Tuning a minibinder against a bacterial radical SAM domain

An arginine stands on a helix just after a pair of glycines, a long, charged side chain beside a stretch of bare backbone. It belongs to our target, a bacterial Elp3/MiaA/NifB-like radical SAM core domain-containing protein. The binder has 65 residues, with two helices available to face it. All structures and binding effects here are computed, and none is measured.

Target sequence: MLAREGWQLCRQHFGPEIYFSYPTQTQAVSVTGSHCELNCAHCSGYYLKGMKPLQALKEGAVKAGSLLISGGCTKEGRVPVADYIDQIQKLKHNRRYNIHVGLVDDADIEKIAAVADKVSFDFIGDSSTIREVLGLDRTVEEYAACYKRLKESCQVVPHICIGLHGGEIRGEYQAIKLLQELGATAVTFIVFTPTKGTPLANCKPPSLQEVIAVLVAARKAFTAIPLQLGCMRPGGRYRQELDLWAVRSGINGIVNPVPAAVRMAGQLGLNSKRREECCVL

Starting binder: MKFIKFDFSDKDLTDDEFDDLFDEIMDQIQYYIYNAEDKEEKKYYFEVLEQYMELFDEYLEKKEQ

Backbone model:
């Protein structure tokens, strides 16, 4: 089976550790509050609801050991973190920063690199997905170029959303190929989650078989770098099965895992390690 | 505000009813995490999240019997 091949590759190239992250020590912060100019078909600003607005953070009020900093996109696909860099820097102290960006230019990258410990970057490998889901007149080549420039100045972890095109597999394999060619040192996978109030609310997530095939292909392309399953993935029975298969497929870490997956890791001889910050950090 | 525990262990849920309940409970917990005033309150609601993930797992195991 495909999962067994991923498992075997992981055992050949990694120690017995698997990482389970429960980000109790990370505060998600949006520099734009709930505002997003892009109105992506999969999101429509929904995920900003789970982030504290930067403007609502008072001096001395932030107690978390790390921040996940992002925001809504401009019409050009830019997350305007650099416009708020002075405010962000004042909050840093001894905290670690994961800054989740969109398509940014060199001036932005310079500012971000000065404060970020890690940068998260959504990598999209299909032009129709960029246009139809994100509403952007941008290209896969521009995503690759942006990732390359970020990598030159920052420790960047690319993110691939499996099924981003309304539950369909479109650019995920191309994203893996390009990131391998560009020398990625870690990859985080998330899974399209149909979200109420968005144009894609009535789509189905990709089948578990399609997701596992992508994860195994990633394991084969990235034999010796860590692969993680991130926080955004469907709930219910889907999540229960996905997390079990991720362990079986040789994934190195899972955020907010279902308990059955933690038990299975132990039954398979893995040594579970708990983390309390964002998995990228 | 304190999260009120839902006891669904005795319910005979359809697959769709289970998925809907999962999503409803997760949405409520996310609301409390987002509105947590400090680190200790946020940690409490993550512990609630872990407890519910365990209850869902136990429910599914019993249903297999």
């Amino acid at each position: 089976m495909l999962a067994r091949e991923g498992w075997q590759l992981c055992r050949q190239h990694f120690g017995p550790e698997i990482y389970f992250s429960y980000p109790t020590q990370t505060q998600a912060v949006s520099v734009t509050g709930s505002h997003c100019e892009l109105n992506c078909a999969h999101c429509s600003g929904y995920y900003l609801k789970g982030m504290k607005p930067l403007q609502a953070l008072k001096e001395g009020a932030v107690k978390a050991g790390s921040l996940l900093i992002s925001g809504g996109c401009t019409k050009e696909g830019r997350v305007p973190v650099a416009d708020y860099i002075d405010q962000i820097q004042k909050l840093k102290h001894n905290r670690r920063y994961n800054i989740h960006v969109g398509l940014v230019d060199d001036a932005d990258i310079e500012k971000i690199a000065a404060v970020a410990d890690k940068v998260s970057f959504d990598f999209i490998g299909d032009s129709s997905t960029i246009r139809e889901v994100l509403g952007l007149d941008r290209t896969v080549e521009e995503y690759a170029a942006c990732y390359k420039r970020l990598k030159e100045s920052c420790q960047v972890v690319p993110h691939i959303c499996i099924g981003l095109h309304g539950g369909e597999i479109r650019g995920e394999y191309q994203a893996i190929k390009l990131l391998q060619e560009l020398g990625a040192t870690a990859v985080t996978f998330i899974v399209f989650t149909p979200t109420k109030g968005t144009p894609l609310a009535n789509c189905k997530p990709p089948s578990l078989q399609e997701v596992i095939a992508v994860l195994v292909a990633a394991r084969k392309a990235f034999t010796a770098i860590p692969l993680q399953l991130g926080c955004m993935r469907p709930g219910g029975r889907y999540r229960q099965e996905l997390d079990l298969w991720a362990v079986r497929s040789g994934i190195n870490g899972i955020v907010n895992p279902v308990p059955a997956a933690v038990r299975m890791a132990g039954q398979l001889g893995l040594n579970s390690k708990r983390r309390e910050e964002c998995c990228v950090l | 505000m304190k999260f009120i525990k839902f006891d669904f262990s005795d319910k005979d849920l359809t697959d769709d009813e289970f998925d809907d309940l999962f999503d409803e409970i997760m949405d409520q917990i996310q609301y409390y995490i987002y509105n947590a005033e400090d680190k200790e309150e946020k940690k409490y609601y993550f512990e609630v999240l872990e407890q519910y993930m365990e209850l869902f797992d136990e429910y599914l195991e019993k249903k297999e019997q």

Each variant is built on the best design so far, called the reference, and compared with it. Mutations are always in the binder, and the residues they contact are the target's.

The first variant combines Asp19His in the first helix with Phe46Tyr, Leu49Ile and Met53Glu in the second. The starting binder has no reliable placement, so the old residues have no known partners. Against that reference, the variant loses on predicted affinity. Its own placement is also uncertain, leaving no contacts to explain the result, and the mutations are dropped.

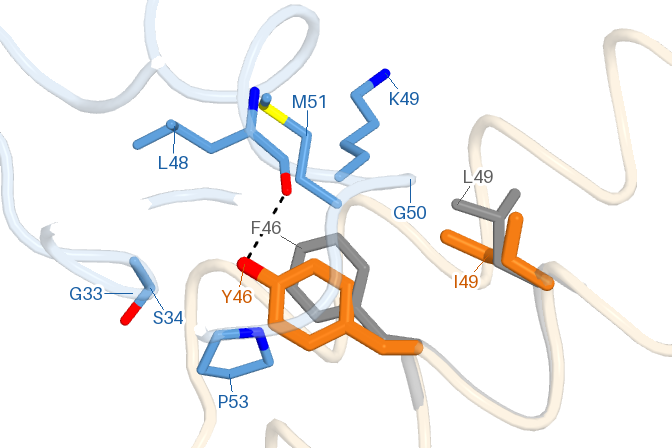
Phe46Tyr and Leu49Ile near target Lys49, Gly50 and Met51, with the old binder laid onto the new pose, old side chains gray, new ones orange and target residues blue. Each close-up shows one of several predicted models, with close polar atoms joined by dashes; the text follows the consensus of the predictions, so the two can differ.

Phe18Tyr and Tyr34Asn alter the first helix of the same unplaced binder. The pair is modelled as an affinity-enhancing change and becomes the reference. A credible complex now appears, with Tyr18 against target Gly236 and Arg237, and Asn34 against target Gly50. An aromatic ring suits a flat patch of backbone and arginine, while a smaller residue may fit better beside Gly50, but either mutation could be responsible.

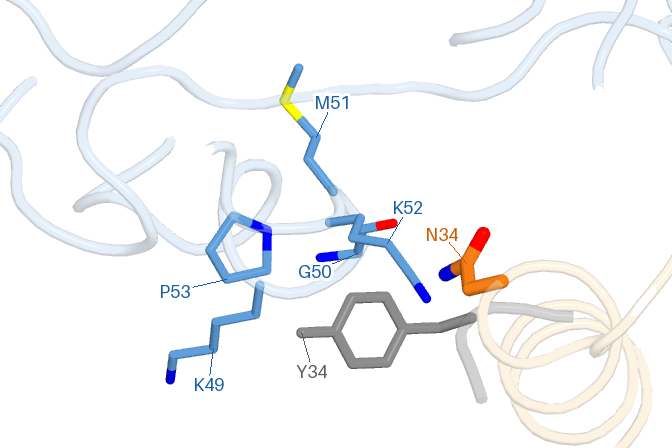
Tyr34Asn beside target Gly50, Met51 and Lys52.

Next come Lys42Arg and Asp57Glu in the second helix. Lys42 rests on target Thr24 and hydrogen-bonds to the backbone of Thr26, while Asp57 forms a salt bridge with Arg263. In the model the pair seems to help binding, and both are kept. Arg42 stays on Thr24 and bonds to the backbones of Thr24 and Lys63. Glu57 retains the salt bridge, and also touches Ala260 and bonds to its backbone. Elsewhere, binder Asp27 gains a hydrogen bond to target Tyr46. Both new side chains plausibly offer more reach with the same charge.

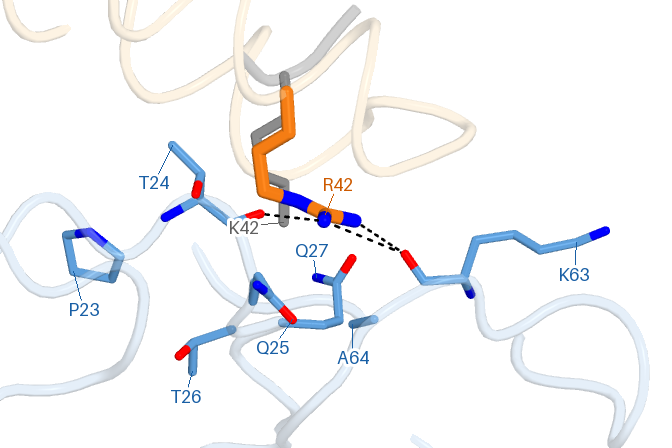
Lys42Arg among target Thr24, Thr26 and Lys63.

Asp19Val and Glu54Asp change an acid in each helix. Asp19 pairs with the charge of target Arg237 and bonds to its backbone; Glu54 lies on Pro259 and pairs with Arg263. These mutations render the binder far less sticky in the prediction and are discarded. The complex is no longer well defined. Valine cannot make Asp19's polar contacts, and aspartate may fall short at position 54, though their effects cannot be separated.

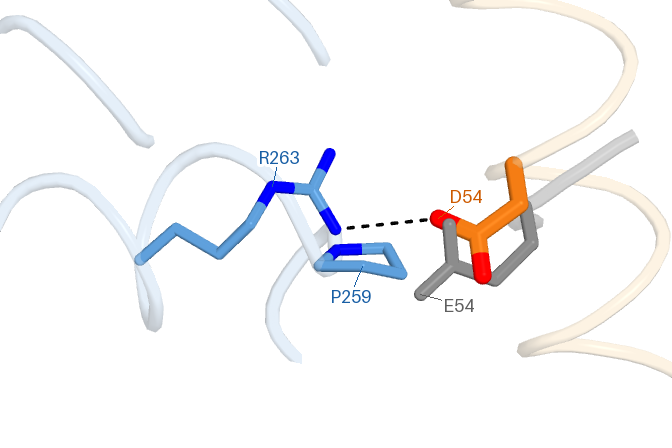
Glu54Asp beside target Pro259 and Arg263.

Another variant carries Asn35Tyr, Arg42Glu, Glu50Asp and Glu61Tyr. Asn35 and Glu61 only graze target Lys52 and Arg263, respectively. Arg42 has its backbone hydrogen bonds, and Glu50 touches Tyr22 and forms a salt bridge with Arg274. As a result of these mutations, much predicted affinity is lost, so the reference stands. No dependable pose remains. The charge reversal is a reasonable suspect, since glutamate cannot donate hydrogen bonds as arginine does, but the other mutations may contribute.

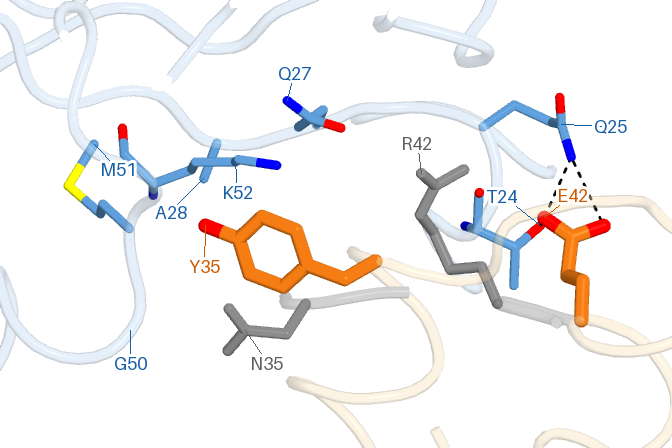
Arg42Glu and Asn35Tyr with target Thr24, Gln27, Gly50 and Lys52.

Glu37Asp shortens an acid in the loop between the helices, where it brushes target Lys63. The mutation is predicted to leave binding about the same and is not retained. Asp37 makes the same glancing contact, which probably contributes too little for length to matter.

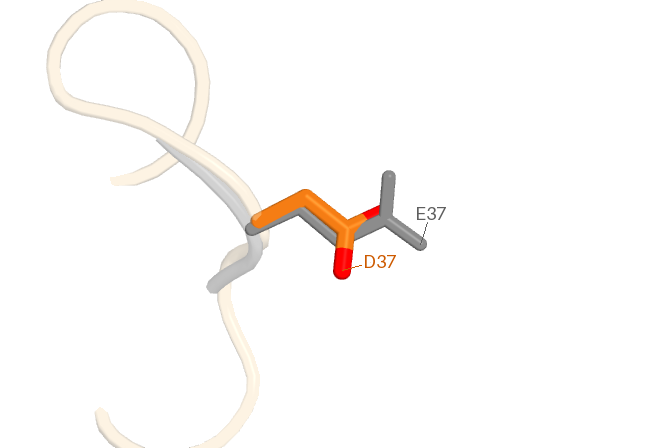
Glu37Asp, with no target residue close enough to be drawn.

Asp27Glu, in the first helix, is paired with Leu60Glu in the second. Asp27 hydrogen-bonds to target Tyr46, and Leu60 nestles against Arg237 and Gln240. This variant loses heavily to the reference on predicted affinity and is set aside. Glu27 keeps the hydrogen bond, while Glu60 trades leucine's packing for a salt bridge with Arg237. That bridge may not repay the lost packing and the cost of crowding another acid around the arginine, although Glu27 is not cleared.

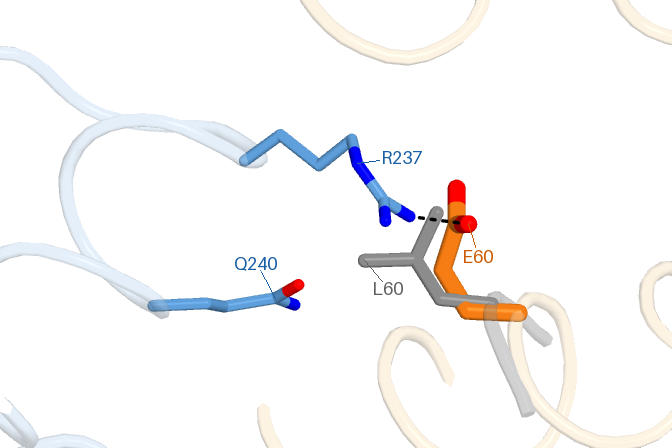
Leu60Glu beside target Arg237 and Gln240.

Phe46Tyr now returns alone. Binder Phe46, in the second helix, lies across target Tyr22, Pro23 and Thr24. The mutation is a computed affinity-enhancing change and joins the reference. The tyrosine preserves that packing and extends to Asn256, while binder Met53 regains an earlier contact with Arg239. The hydroxyl likely suits the polar edge of this patch. The first variant contained this same mutation, so a group's result need not describe each member.

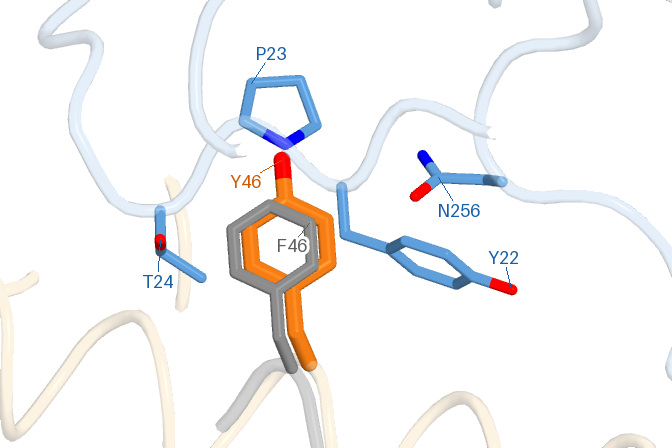
Phe46Tyr against target Tyr22, Pro23, Thr24 and Asn256.

Asp15Glu lengthens a first-helix acid that both touches target Arg237 and forms a salt bridge with it. It seems not to matter for modelled binding, and Asp15 stays. Glutamate makes the same contacts, suggesting that the flexible arginine accommodates either length.

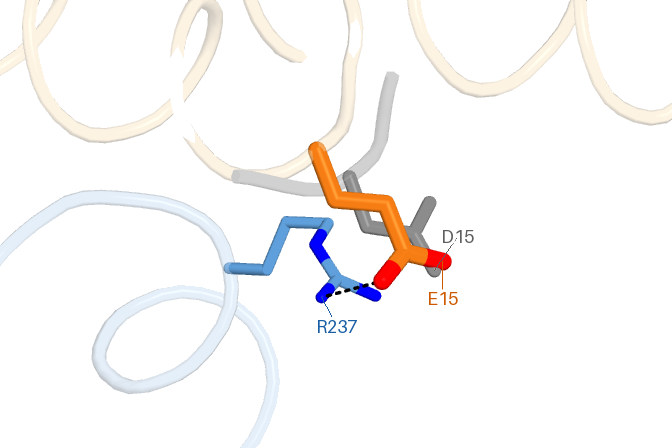
Asp15Glu beside target Arg237.

Phe22Met comes with Glu57Asp, which reverses an earlier mutation. Phe22, in the first helix, covers target Gly235, Gly236 and Arg239; Glu57 engages Ala260 and Arg263. The model makes this binder much less sticky toward the target, and neither mutation is adopted. Met22 reaches only Gly236, and Asp57 keeps the salt bridge but loses Ala260. Binder Met26 takes over from Met53 against Arg239. Losing a flat ring over the glycines and shortening the acid could both be costly.

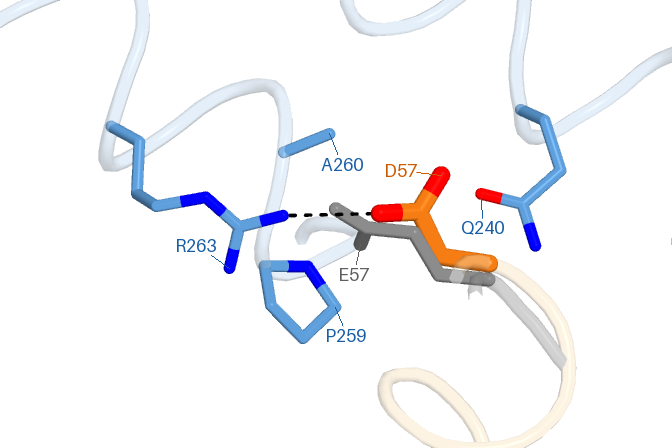
Glu57Asp near target Pro259, Ala260 and Arg263.

Met53Trp enlarges a second-helix residue tucked against target Arg239, Val258 and Pro259. Predicted affinity is lost by a wide margin, so methionine stays. The binder can no longer be placed with confidence. Because this is a single mutation, the effect belongs to position 53, where a broad, rigid indole probably cannot fit the space that a flexible chain fills.

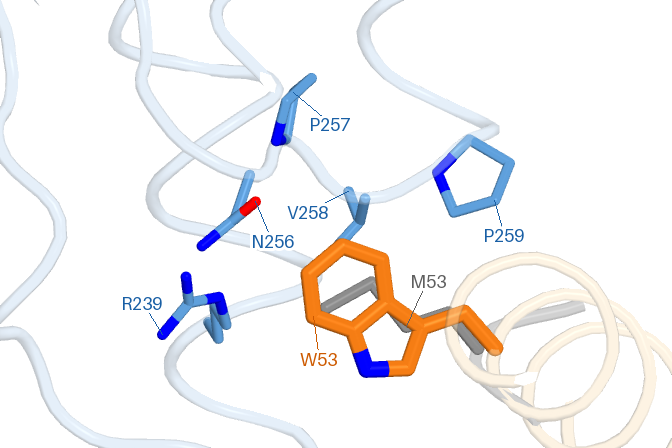
Met53Trp beside target Arg239, Val258 and Pro259.

Phe22Trp and Met53Ile change the ring over the target's glycine pair and the methionine against Val258 and Pro259. Together they are predicted to weaken binding greatly and are rejected. Again there is no trustworthy pose. Both replacements are hydrophobic, so shape is the likelier problem: tryptophan is wider than phenylalanine, and isoleucine branches close to the backbone. Either or both may fit poorly.

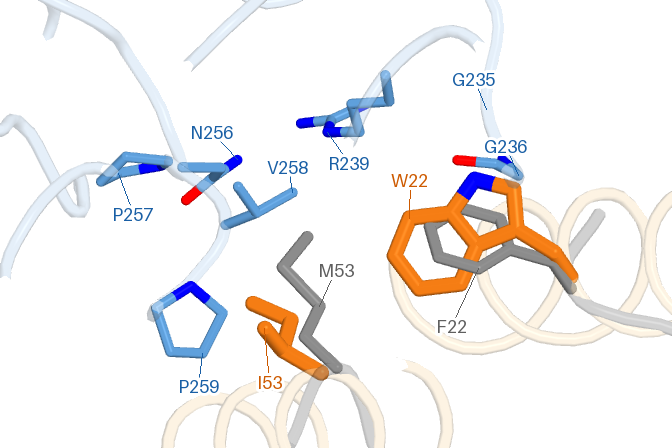
Met53Ile and Phe22Trp near target Gly236, Arg239 and Val258, with the variant laid onto the earlier design's pose.

Asn35Gln extends a residue at the end of the first helix that has no consistent target contact in the current reference. The variant wins on predicted affinity and is carried forward. Gln35 hydrogen-bonds to the backbone of target Gly50, while binder Asn34 gives up its own bond there. Binder Tyr31 also settles on Gly50, the backbone of binder Ala36 bonds to Lys52, and Arg42 bonds to the backbone of Thr26. The extra methylene seems to let the amide reach the target loop with its neighbors better seated.

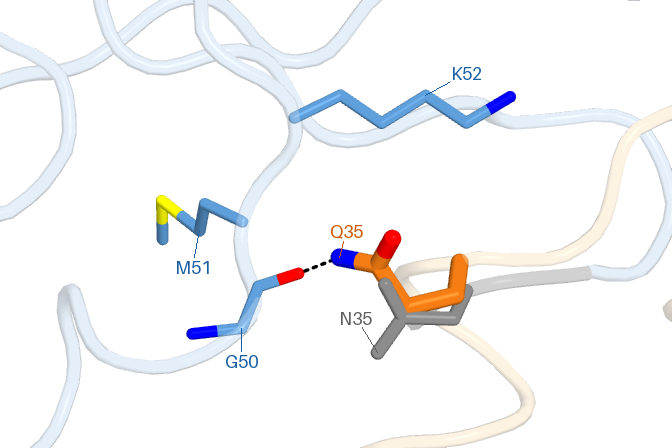
Asn35Gln beside target Gly50, Met51 and Lys52.

Lys2His, in the binder's tail, accompanies Lys39Pro, Leu49Met and Leu60Arg in the second helix. Lys2 has no regular partner, and Lys39 touches target Thr24 and Gln25 and pairs with Glu276. Leu49 skims Asn256, and Leu60 rests on Arg237 and Gln240. The combination is modelled as affinity-enhancing and becomes the reference. His2 remains without a partner. Pro39 gives up the salt bridge and sits against Gln25 and Lys63, at the start of a helix, where proline is usually comfortable. Met49 packs against Asn256. Arg60 keeps contact with Arg237, hydrogen-bonds to Gln240 and forms a salt bridge with Glu241. Unlike the glutamate tried there, arginine preserves packing and complements a target acid, though no mutation here can be credited alone.

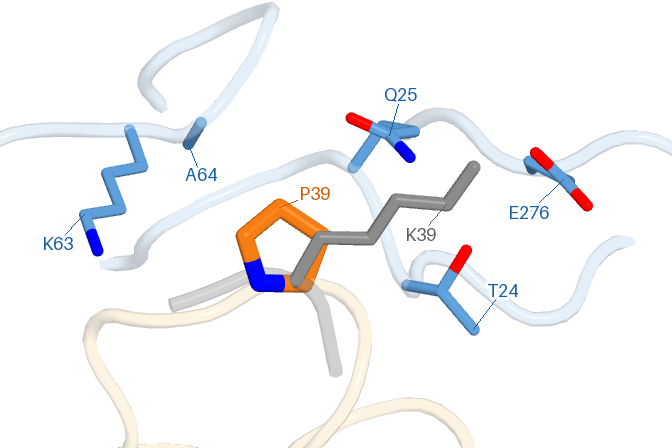
Lys39Pro near target Gln25, Lys63 and Glu276.

This last reference is the best design overall, with a confidently modelled interface and far better predicted binding than the start.

Final binder: MHFIKFDFSDKDLTDDEYDDLFDEIMDQIQYYINQAEDPEERKYYYEVMEQYMELFEEYREKKEQ

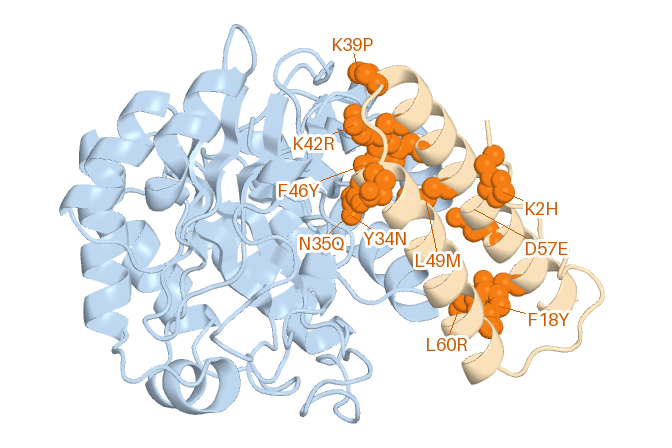
The final complex, with the target pale blue, the binder pale orange and side chains that differ from the start as orange spheres.

The predictions favor surrounding target Arg237 with acids at binder positions 15 and 19, tyrosine at 18, and arginine at 60 reaching on to Gln240 and Glu241. They favor phenylalanine at 22 over the glycine pair, flexible methionine at 53 against Val258 and Pro259, and glutamates at 50, 54 and 57 facing Arg274, Pro259 and Arg263. The best-supported individual gains are tyrosine at 46, on the target's Tyr22 to Thr24 stretch, and glutamine at 35, reaching the Gly50 backbone. Arginine at 42 supplies further backbone hydrogen bonding, while positions 15 and 37 accept either acid.

The clearest thing to avoid is tryptophan at 53. On the weaker evidence of combined mutations, the predictions also disfavor reshaping position 22, removing the acid at 19, shortening the second helix's interface glutamates, and placing an acid at 42 or 60.